Researcher: The target is a cold shock domain-containing protein from Rhodococcus rhodochrous, and the binder is a 69-residue minibinder. Both sequences first.

Target sequence: MTSRGVVRFWRREDGWGAIDCVQTPGGCWVHFSEVEIDGFRALDPGQEVDFEWQKPTGRVEGFAFMATQVRPVRAEHDR

Starting binder, the first baseline: RRDLLLQTKQFIRFLERRGFVVENFDEETLNFEVYPEGSDERYTFEPGDDADKAWKELFRELLPIIVSR

Predicted complex (target, then binder):
Amino acid sequence: MTSRGVVRFWRREDGWGAIDCVQTPGGCWVHFSEVEIDGFRALDPGQEVDFEWQKPTGRVEGFAFMATQVRPVRAEHDR
Amino acid sequence: RRDLLLQTKQFIRFLERRGFVVENFDEETLNFEVYPEGSDERYTFEPGDDADKAWKELFRELLPIIVSR
């Protein structure tokens, strides 16, 4: 099931951040390896993304939800 | 690519900050070995021609450990 959210923050030093989405209350943690873009994988605060998520037992940095298959919403033809 | 080296170093830094030990990093192949501190279980990263897939696969394999620590 694909959800839509907005990037809350991104840590460029070690490649992770969080996504805000109503389906993942408290925020959804995301690692760069799950970011599906060409070239250097990173996101920016305010960026709109489509993503999937899981709720594993345990937390990372206080987040209970972990993002997978994160894709920017912005169309590539907008170069 | 140059981006692949930089991104792999970023991944290594991420792992080290989460209590993993990274060893034998080879900047030419991008290969490295990694294990959780205090564990005998070793993981190898060998991206070959598809680093994008390799990063995702390693992260997903380690995620249960990452969330449990």
């Amino acid at each position: 099931m694909t959800s839509r959210g907005v990037v809350r923050f991104w840590r460029r030093e070690d490649g992770w951040g969080a996504i805000d989405c109503v389906q993942t209350p408290g925020g959804c943690w995301v690692h760069f390896s799950e970011v599906e873009i060409d070239g250097f994988r990173a996101l920016d605060p305010g960026q709109e993304v489509d993503f999937e998520w899981q709720k594993p037992t345990g937390r990372v940095e206080g987040f209970a939800f972990m993002a997978t298959q994160v894709r920017p919403v912005r169309a590539e033809h907008d170069r | 690519r140059r981006d692949l080296l930089l991104q792999t170093k970023q991944f290594i830094r991420f792992l080290e900050r989460r209590g993993f030990v990274v060893e034998n990093f080879d900047e030419e192949t991008l290969n490295f070995e990694v294990y959780p501190e205090g564990s005998d279980e070793r993981y190898t990263f060998e991206p070959g021609d598809d680093a994008d897939k390799a990063w995702k696969e390693l992260f997903r394999e380690l995620l249960p450990i990452i969330v449990s620590r």

Modeller: Everything said here about structure or binding comes from computational prediction, not from measurement.

Researcher: Begin with Phe11Asp in the binder's first helix, which swaps an aromatic ring for a short acid. What happens?

Modeller: Predicted binding is reduced, so the starting design remains the baseline. Phe11 lies against the target's His31 and Phe32. Asp11 still touches Phe32 and forms a hydrogen bond to His31, but the binder shifts in its modelled pose. A likely reason is that a small charged group is a poor substitute for a ring against an aromatic surface.

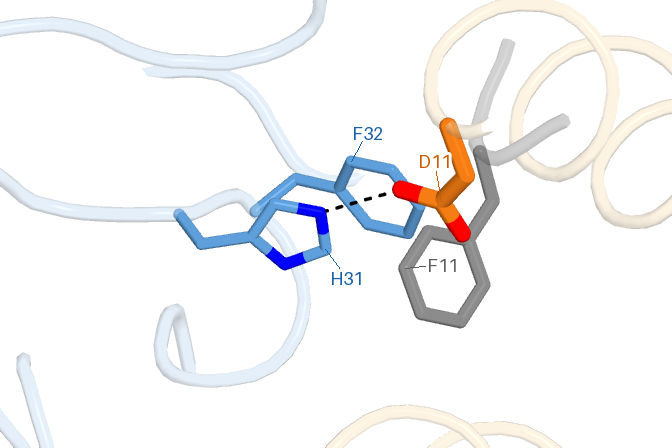
Phe11Asp, with the old side chain in gray, the new one in orange and the target's His31 and Phe32 in blue. Throughout, dashed lines are the polar contacts of just the one model drawn; the text counts only contacts that most of the models share.

Researcher: Next, Gln7Phe, also in helix 1. This one goes the other way, from a polar side chain to an aromatic one.

Modeller: This edit is predicted to impair binding severely, and it is not kept. In the baseline, Gln7 rests on the target's Phe32, Phe40 and Arg41, and its side chain hydrogen-bonds to the backbone of Arg41. With Phe7, the model no longer places the binder with any confidence, so the new contacts can't be read. Phenylalanine cannot make that side-chain hydrogen bond, which may be part of the problem.

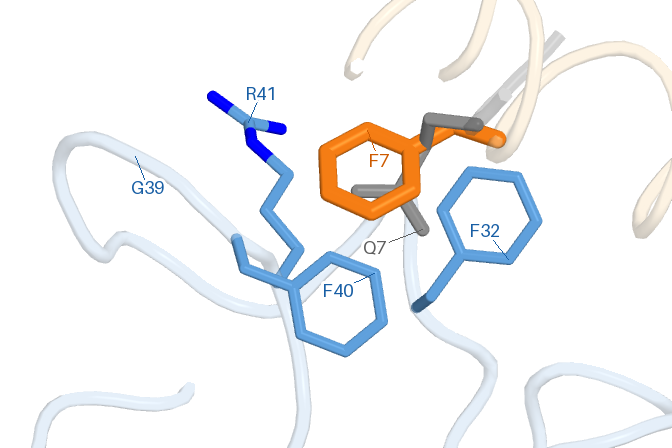
Gln7Phe, shown with target residues Phe32, Gly39, Phe40 and Arg41.

Researcher: Now to helix 2, with Leu63Pro.

Modeller: Predicted affinity is lower, and the baseline stays put. Leu63 packs against the target's Met66, while Pro63 has no lasting contact with the target. The damage spreads along the helix: the binder's Phe59 loses Ser33 and Glu34, and its Arg60 loses a salt bridge with Glu34. Leu6 does pick up Phe40. Proline tends to disrupt helices, which probably explains why neighbouring contacts suffer too.

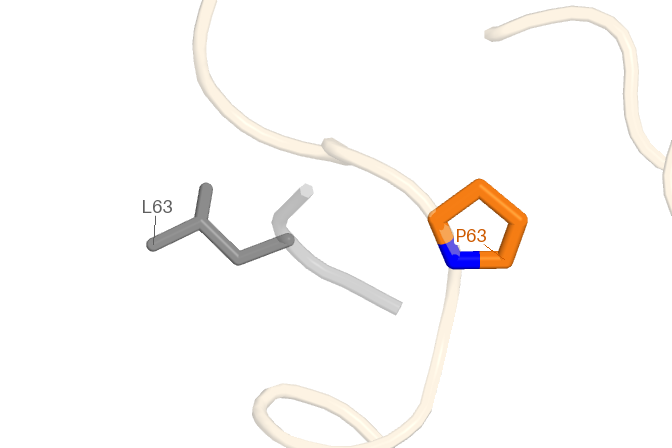
Leu63Pro, with the old binder laid onto the new pose and no target residue close enough to be drawn.

Researcher: Phe59His is also in helix 2. It exchanges one aromatic ring for a smaller, more polar one.

Modeller: Predicted binding is improved, and His59 joins the baseline. Phe59 touches four target residues: Trp29, His31, Ser33 and Glu34. His59 keeps only the first two, while Gln10 in helix 1 gains a contact with Phe40. Histidine is still aromatic, which may be why it holds on to Trp29 and His31, but the contacts alone don't account for the gain.

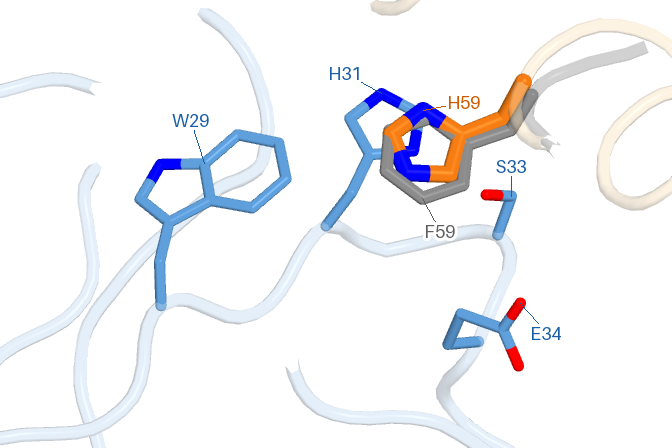
Phe59His, shown with target residues Trp29, His31, Ser33 and Glu34.

Researcher: With His59 in place, try Asp52Gln near the start of helix 2. The side chain gets longer and loses its charge.

Modeller: Predicted binding is essentially unchanged, so Asp52 stays. Asp52 packs against the target's Arg41 and forms a salt bridge with it. Gln52 gives up the salt bridge but still rests on Arg41, and its side chain hydrogen-bonds to the backbone of Gly39. Elsewhere, Arg18 gains packing on Glu61 and Lys56 on Ser33, while Gln10 loses Phe40. The new polar contact may make up for the missing charge pair.

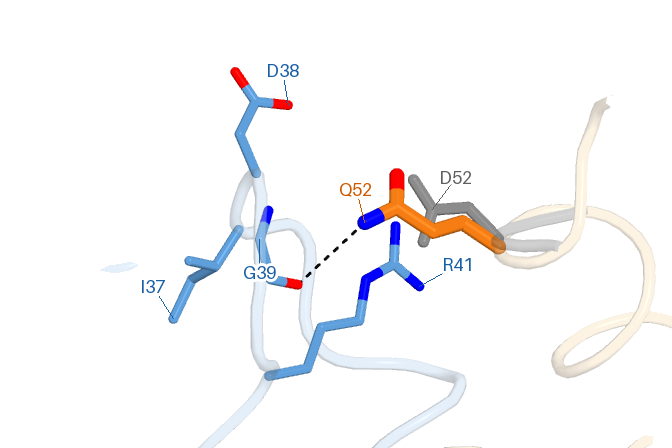
Asp52Gln, shown with target residues Ile37, Asp38, Gly39 and Arg41.

Researcher: And Arg60Phe, one position along from His59?

Modeller: Predicted binding is much weaker, and Arg60 is retained. It forms a salt bridge with the target's Glu34, whereas Phe60 finds no stable partner on the target. His59 gains packing and a hydrogen bond to Ser33, but that doesn't rescue the variant. The simplest inference is that an uncharged ring cannot replace a positive charge facing Glu34.

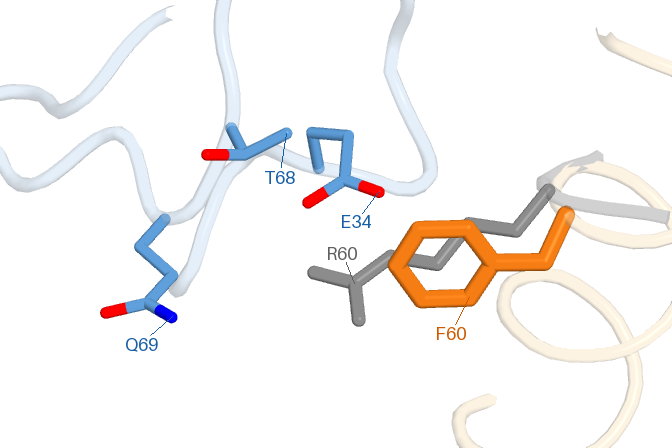
Arg60Phe, shown with target residues Glu34, Thr68 and Gln69.

Researcher: Back in helix 1, Gln10Val replaces a polar side chain with a compact, greasy one.

Modeller: The edit is predicted to be beneficial, so the baseline now carries Val10 as well as His59. Gln10 hydrogen-bonds through its side chain to the backbone of the target's Arg12 and packs on Asp14, Gly15 and Phe40. Val10 loses the hydrogen bond and Gly15, keeps Asp14 and Phe40, and adds Phe32. The binder's Arg13 also loses its hydrogen bond to the backbone of Glu13. A nonpolar side chain plausibly suits a spot between two phenylalanines.

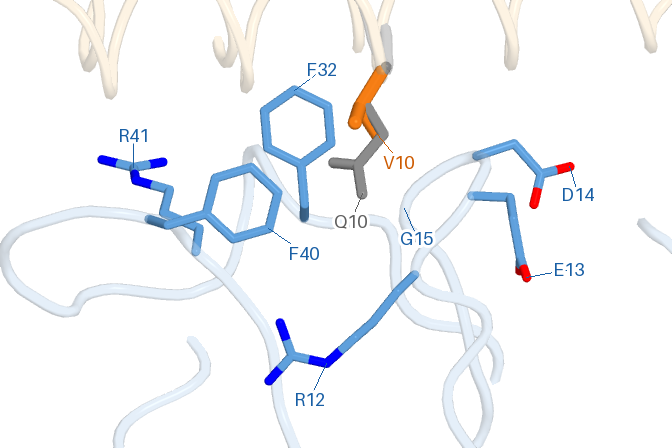
Gln10Val, shown with target residues Arg12, Glu13, Asp14, Gly15, Phe32, Phe40 and Arg41.

Researcher: On that baseline, what does Val67Ala do towards the end of helix 2?

Modeller: It is predicted to be neutral, and Val67 stays. Val67 packs on the target's Gly58 and Val60. The smaller Ala67 keeps Gly58 but loses Val60, and the model shows a hydrogen bond between its backbone and that of the target's Arg59. Trimming the side chain seems to cost little here, perhaps because some of the contact at this position doesn't depend on side-chain size.

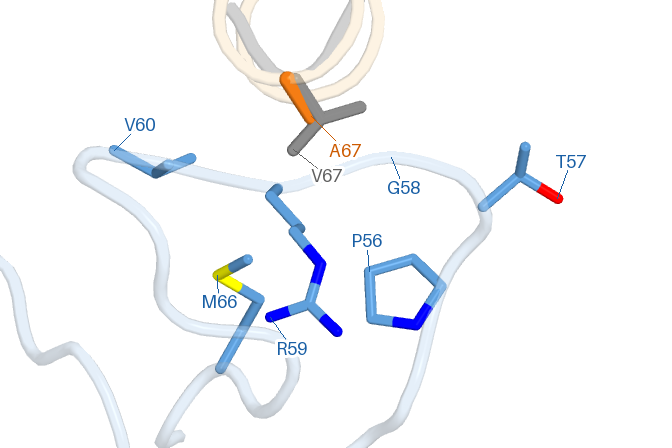
Val67Ala, shown with target residues Pro56, Thr57, Gly58, Arg59, Val60 and Met66.

Researcher: Position 52 again, this time as Asp52Ser.

Modeller: Predicted affinity is about the same, so the baseline keeps Asp52. The salt bridge and packing with the target's Arg41 give way to a hydrogen bond from Ser52 to that same residue. Val10 loses its contact with Phe32. As with glutamine, a neutral polar side chain appears able to stand in for the acid.

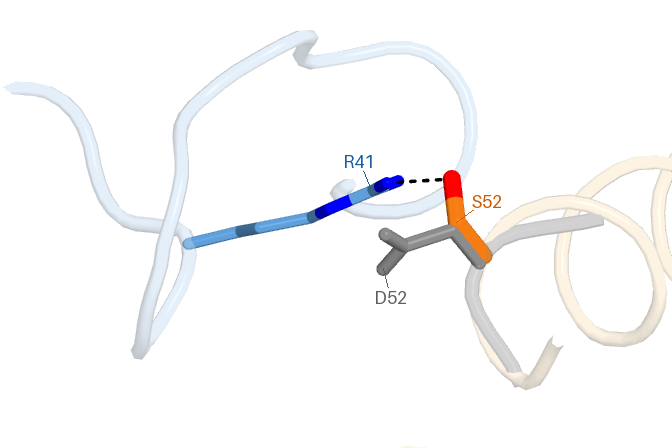
Asp52Ser, shown with the target's Arg41.

Researcher: Lys56Leu, in helix 2, removes a positive charge and leaves a nonpolar side chain.

Modeller: Predicted binding is stronger, and Leu56 joins Val10 and His59 in the baseline. Lys56 forms a salt bridge with the target's Glu36. Leu56 packs on Glu34 instead, and the binder's Arg13 regains its hydrogen bond to the backbone of Glu13. Since a charge pair is lost and only modest packing replaces it, the contacts don't really explain the improvement. They do suggest that the salt bridge to Glu36 is dispensable.

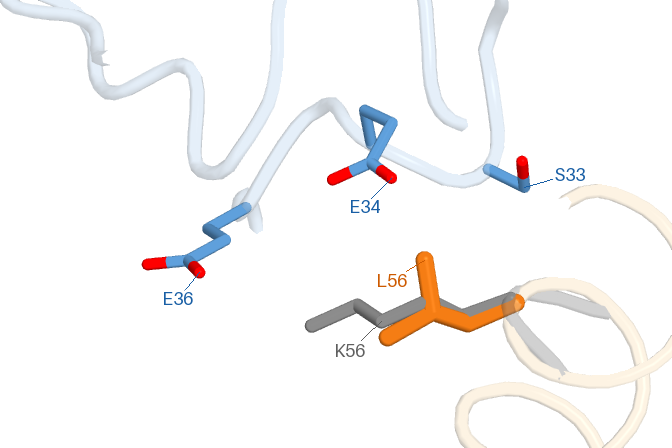
Lys56Leu, shown with target residues Ser33, Glu34 and Glu36.

Researcher: Does Arg13Gln, in helix 1, matter?

Modeller: Not by this prediction: binding is unchanged and Arg13 remains. Its side chain hydrogen-bonds to the backbone of the target's Glu13 and packs on Glu13 and Asp14. Gln13 keeps the hydrogen bond and the contact with Asp14, losing only the packing on Glu13. Both side chains are long and polar, which probably explains how the main contacts survive.

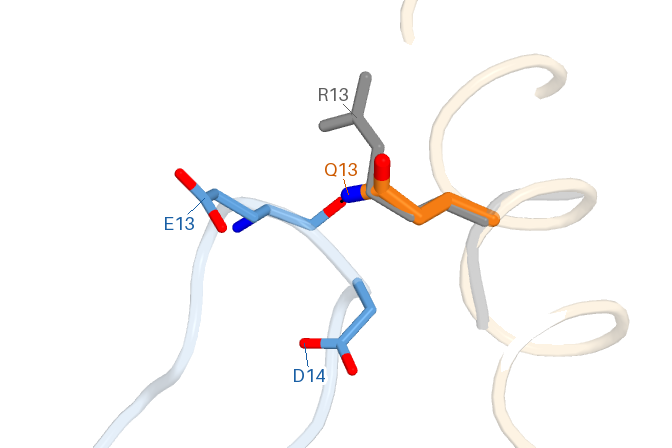
Arg13Gln, shown with target residues Glu13 and Asp14.

Researcher: Then Arg18His, further along the same helix.

Modeller: Predicted binding holds level, without a gain that would displace Arg18. The arginine forms a salt bridge with the target's Glu61. His18 keeps a link to Glu61 through a hydrogen bond and adds packing on Trp16, while Arg13 loses its hydrogen bond to the backbone of Glu13. One polar contact to Glu61 seems to serve about as well as the other.

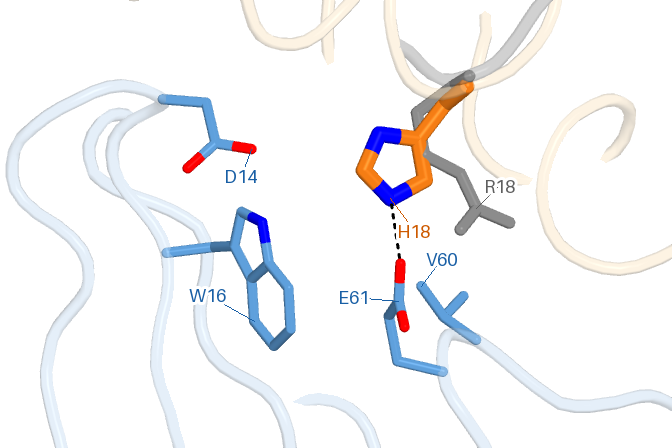
Arg18His, shown with target residues Asp14, Trp16, Val60 and Glu61.

Researcher: Arg17Gln removes a positive charge from the neighbouring position. What follows?

Modeller: The predicted effect is neutral, and Arg17 is kept. It packs on the target's Glu13 and Asp14 and forms salt bridges with both, but it also sits near Arg11, which carries the same charge. Gln17 retains only a marginal contact with Asp14. Losing the salt bridges may be offset by relief from the repulsion with Arg11.

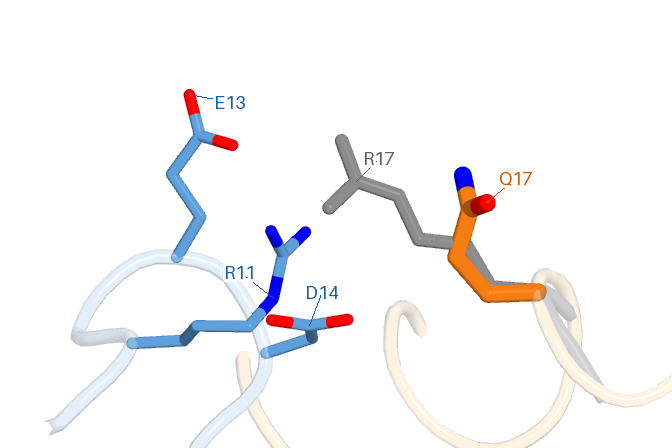
Arg17Gln, shown with target residues Arg11, Glu13 and Asp14.

Researcher: Leu6Arg, near the beginning of helix 1, goes from nonpolar to charged.

Modeller: Predicted binding doesn't change appreciably, so Leu6 stays in the baseline. Leucine and arginine both pack on the target's Phe40, and no other contact changes. The long arginine side chain can apparently cover the ring much as leucine does.

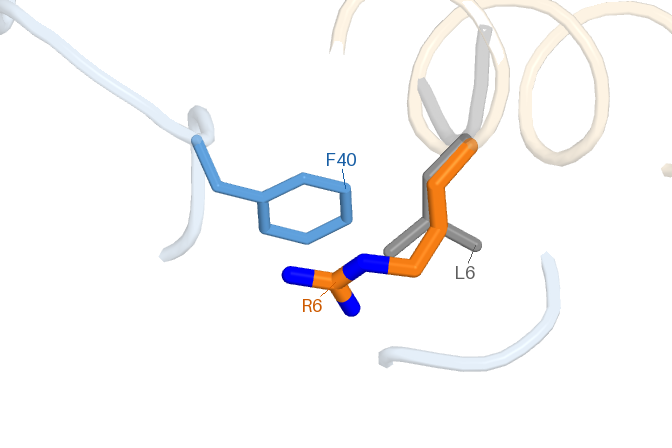
Leu6Arg, shown with the target's Phe40.

Researcher: Position 60 once more: Arg60Ser, small and polar where the earlier variant was large and aromatic.

Modeller: It is predicted to be strongly deleterious, and Arg60 is retained. The salt bridge with the target's Glu34 disappears, and Ser60 makes no steady contact in its place. Arg13 also loses its hydrogen bond to the backbone of Glu13. Phenylalanine and serine differ greatly in size and polarity, yet both lack the positive charge, which points to the charge as what matters.

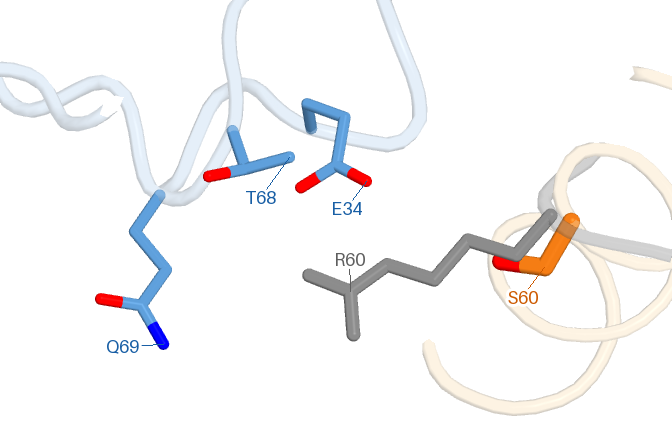
Arg60Ser, shown with target residues Glu34, Thr68 and Gln69.

Researcher: And Asp52Ile, a nonpolar choice at a position so far tested only with polar ones?

Modeller: Predicted binding is sharply reduced, and Asp52 stays. Ile52 leaves Arg41 and packs on the target's Phe32, and the modelled pose shifts. The binder's Asp50 takes over a salt bridge with Arg41, and Asp3 gains Gly39 and Phe40. Against that, Phe11 loses His31, Trp55 loses Phe32, and Arg13 loses its hydrogen bond to the backbone of Glu13. Isoleucine cannot offer Arg41 a polar partner, as aspartate, glutamine and serine all can.

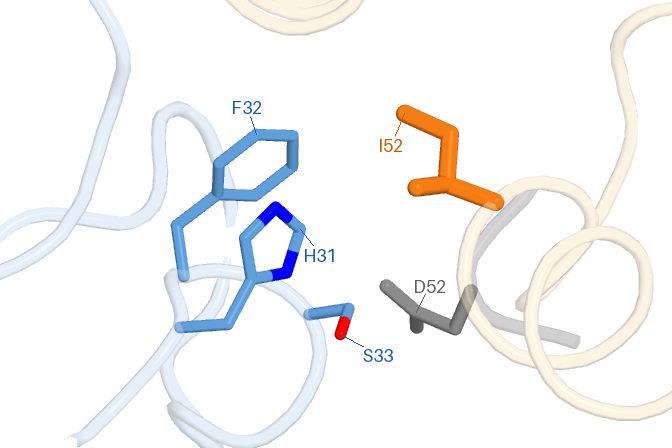
Asp52Ile, with the old binder laid onto the new pose and the target's His31, Phe32 and Ser33 drawn.

Researcher: What about Ile66Met, near the end of helix 2?

Modeller: Predicted affinity stays about where it was, and Ile66 is kept. Ile66 packs on the target's Val60. Met66 in the binder makes only faint contact with Val60 and Arg59, and the binder's Val67 loses its packing on the target's own Met66. Both side chains are nonpolar, which may be why the swap is tolerated despite the thinner contact.

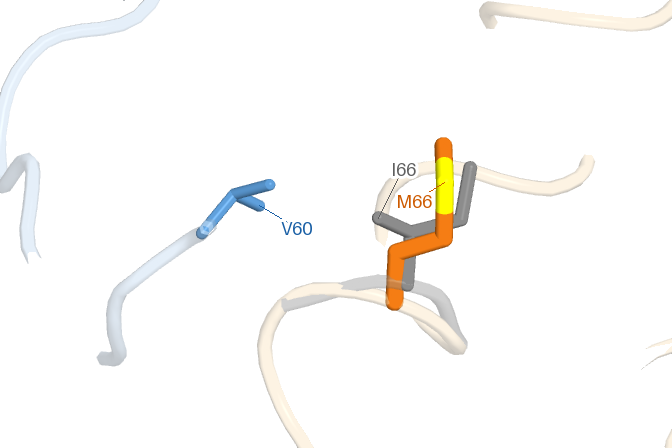
Ile66Met, shown with the target's Val60.

Researcher: Which design stands as the overall best?

Modeller: The baseline carrying Gln10Val + Lys56Leu + Phe59His. Its predicted binding is far stronger than that of the starting design, and its interface is modelled with confidence.

Final binder: RRDLLLQTKVFIRFLERRGFVVENFDEETLNFEVYPEGSDERYTFEPGDDADKAWLELHRELLPIIVSR

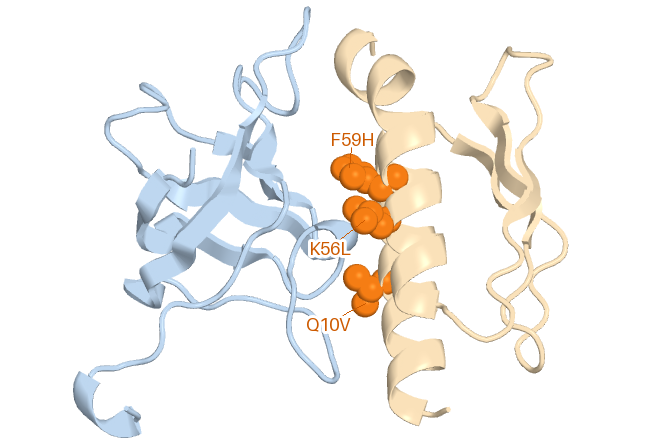
The whole final complex, with the target in pale blue, the binder in pale orange and the changed side chains Val10, Leu56 and His59 as orange spheres.

Researcher: So what does this target want from a binder?

Modeller: The predictions favor two helices that combine nonpolar and aromatic packing with a few well-placed polar contacts. In helix 1, position 11 favors an aromatic side chain against the target's His31 and Phe32, since aspartate there is predicted to weaken binding. Position 10 favors a compact nonpolar side chain near Phe32 and Phe40. Position 7 is better served by glutamine, which reaches the backbone of Arg41, than by phenylalanine.

In helix 2, position 60 has the clearest requirement: a positive charge facing Glu34, as both neutral replacements are predicted to be severely harmful. Position 52 needs a polar side chain near Arg41, though not necessarily a charged one. At position 59, histidine is preferred over phenylalanine beside Trp29 and His31, and at position 56 leucine over lysine, although the contacts explain neither preference well. Position 63 should avoid proline, which probably disturbs the helix; other side chains there remain untested.

Several positions look forgiving to the particular swaps tried: 6, 13, 17, 18, 66 and 67. The broader lesson is that a salt bridge must be judged by its place. Those made by Arg17 and Lys56 can go without a predicted penalty, while the one between Arg60 and Glu34 seems essential.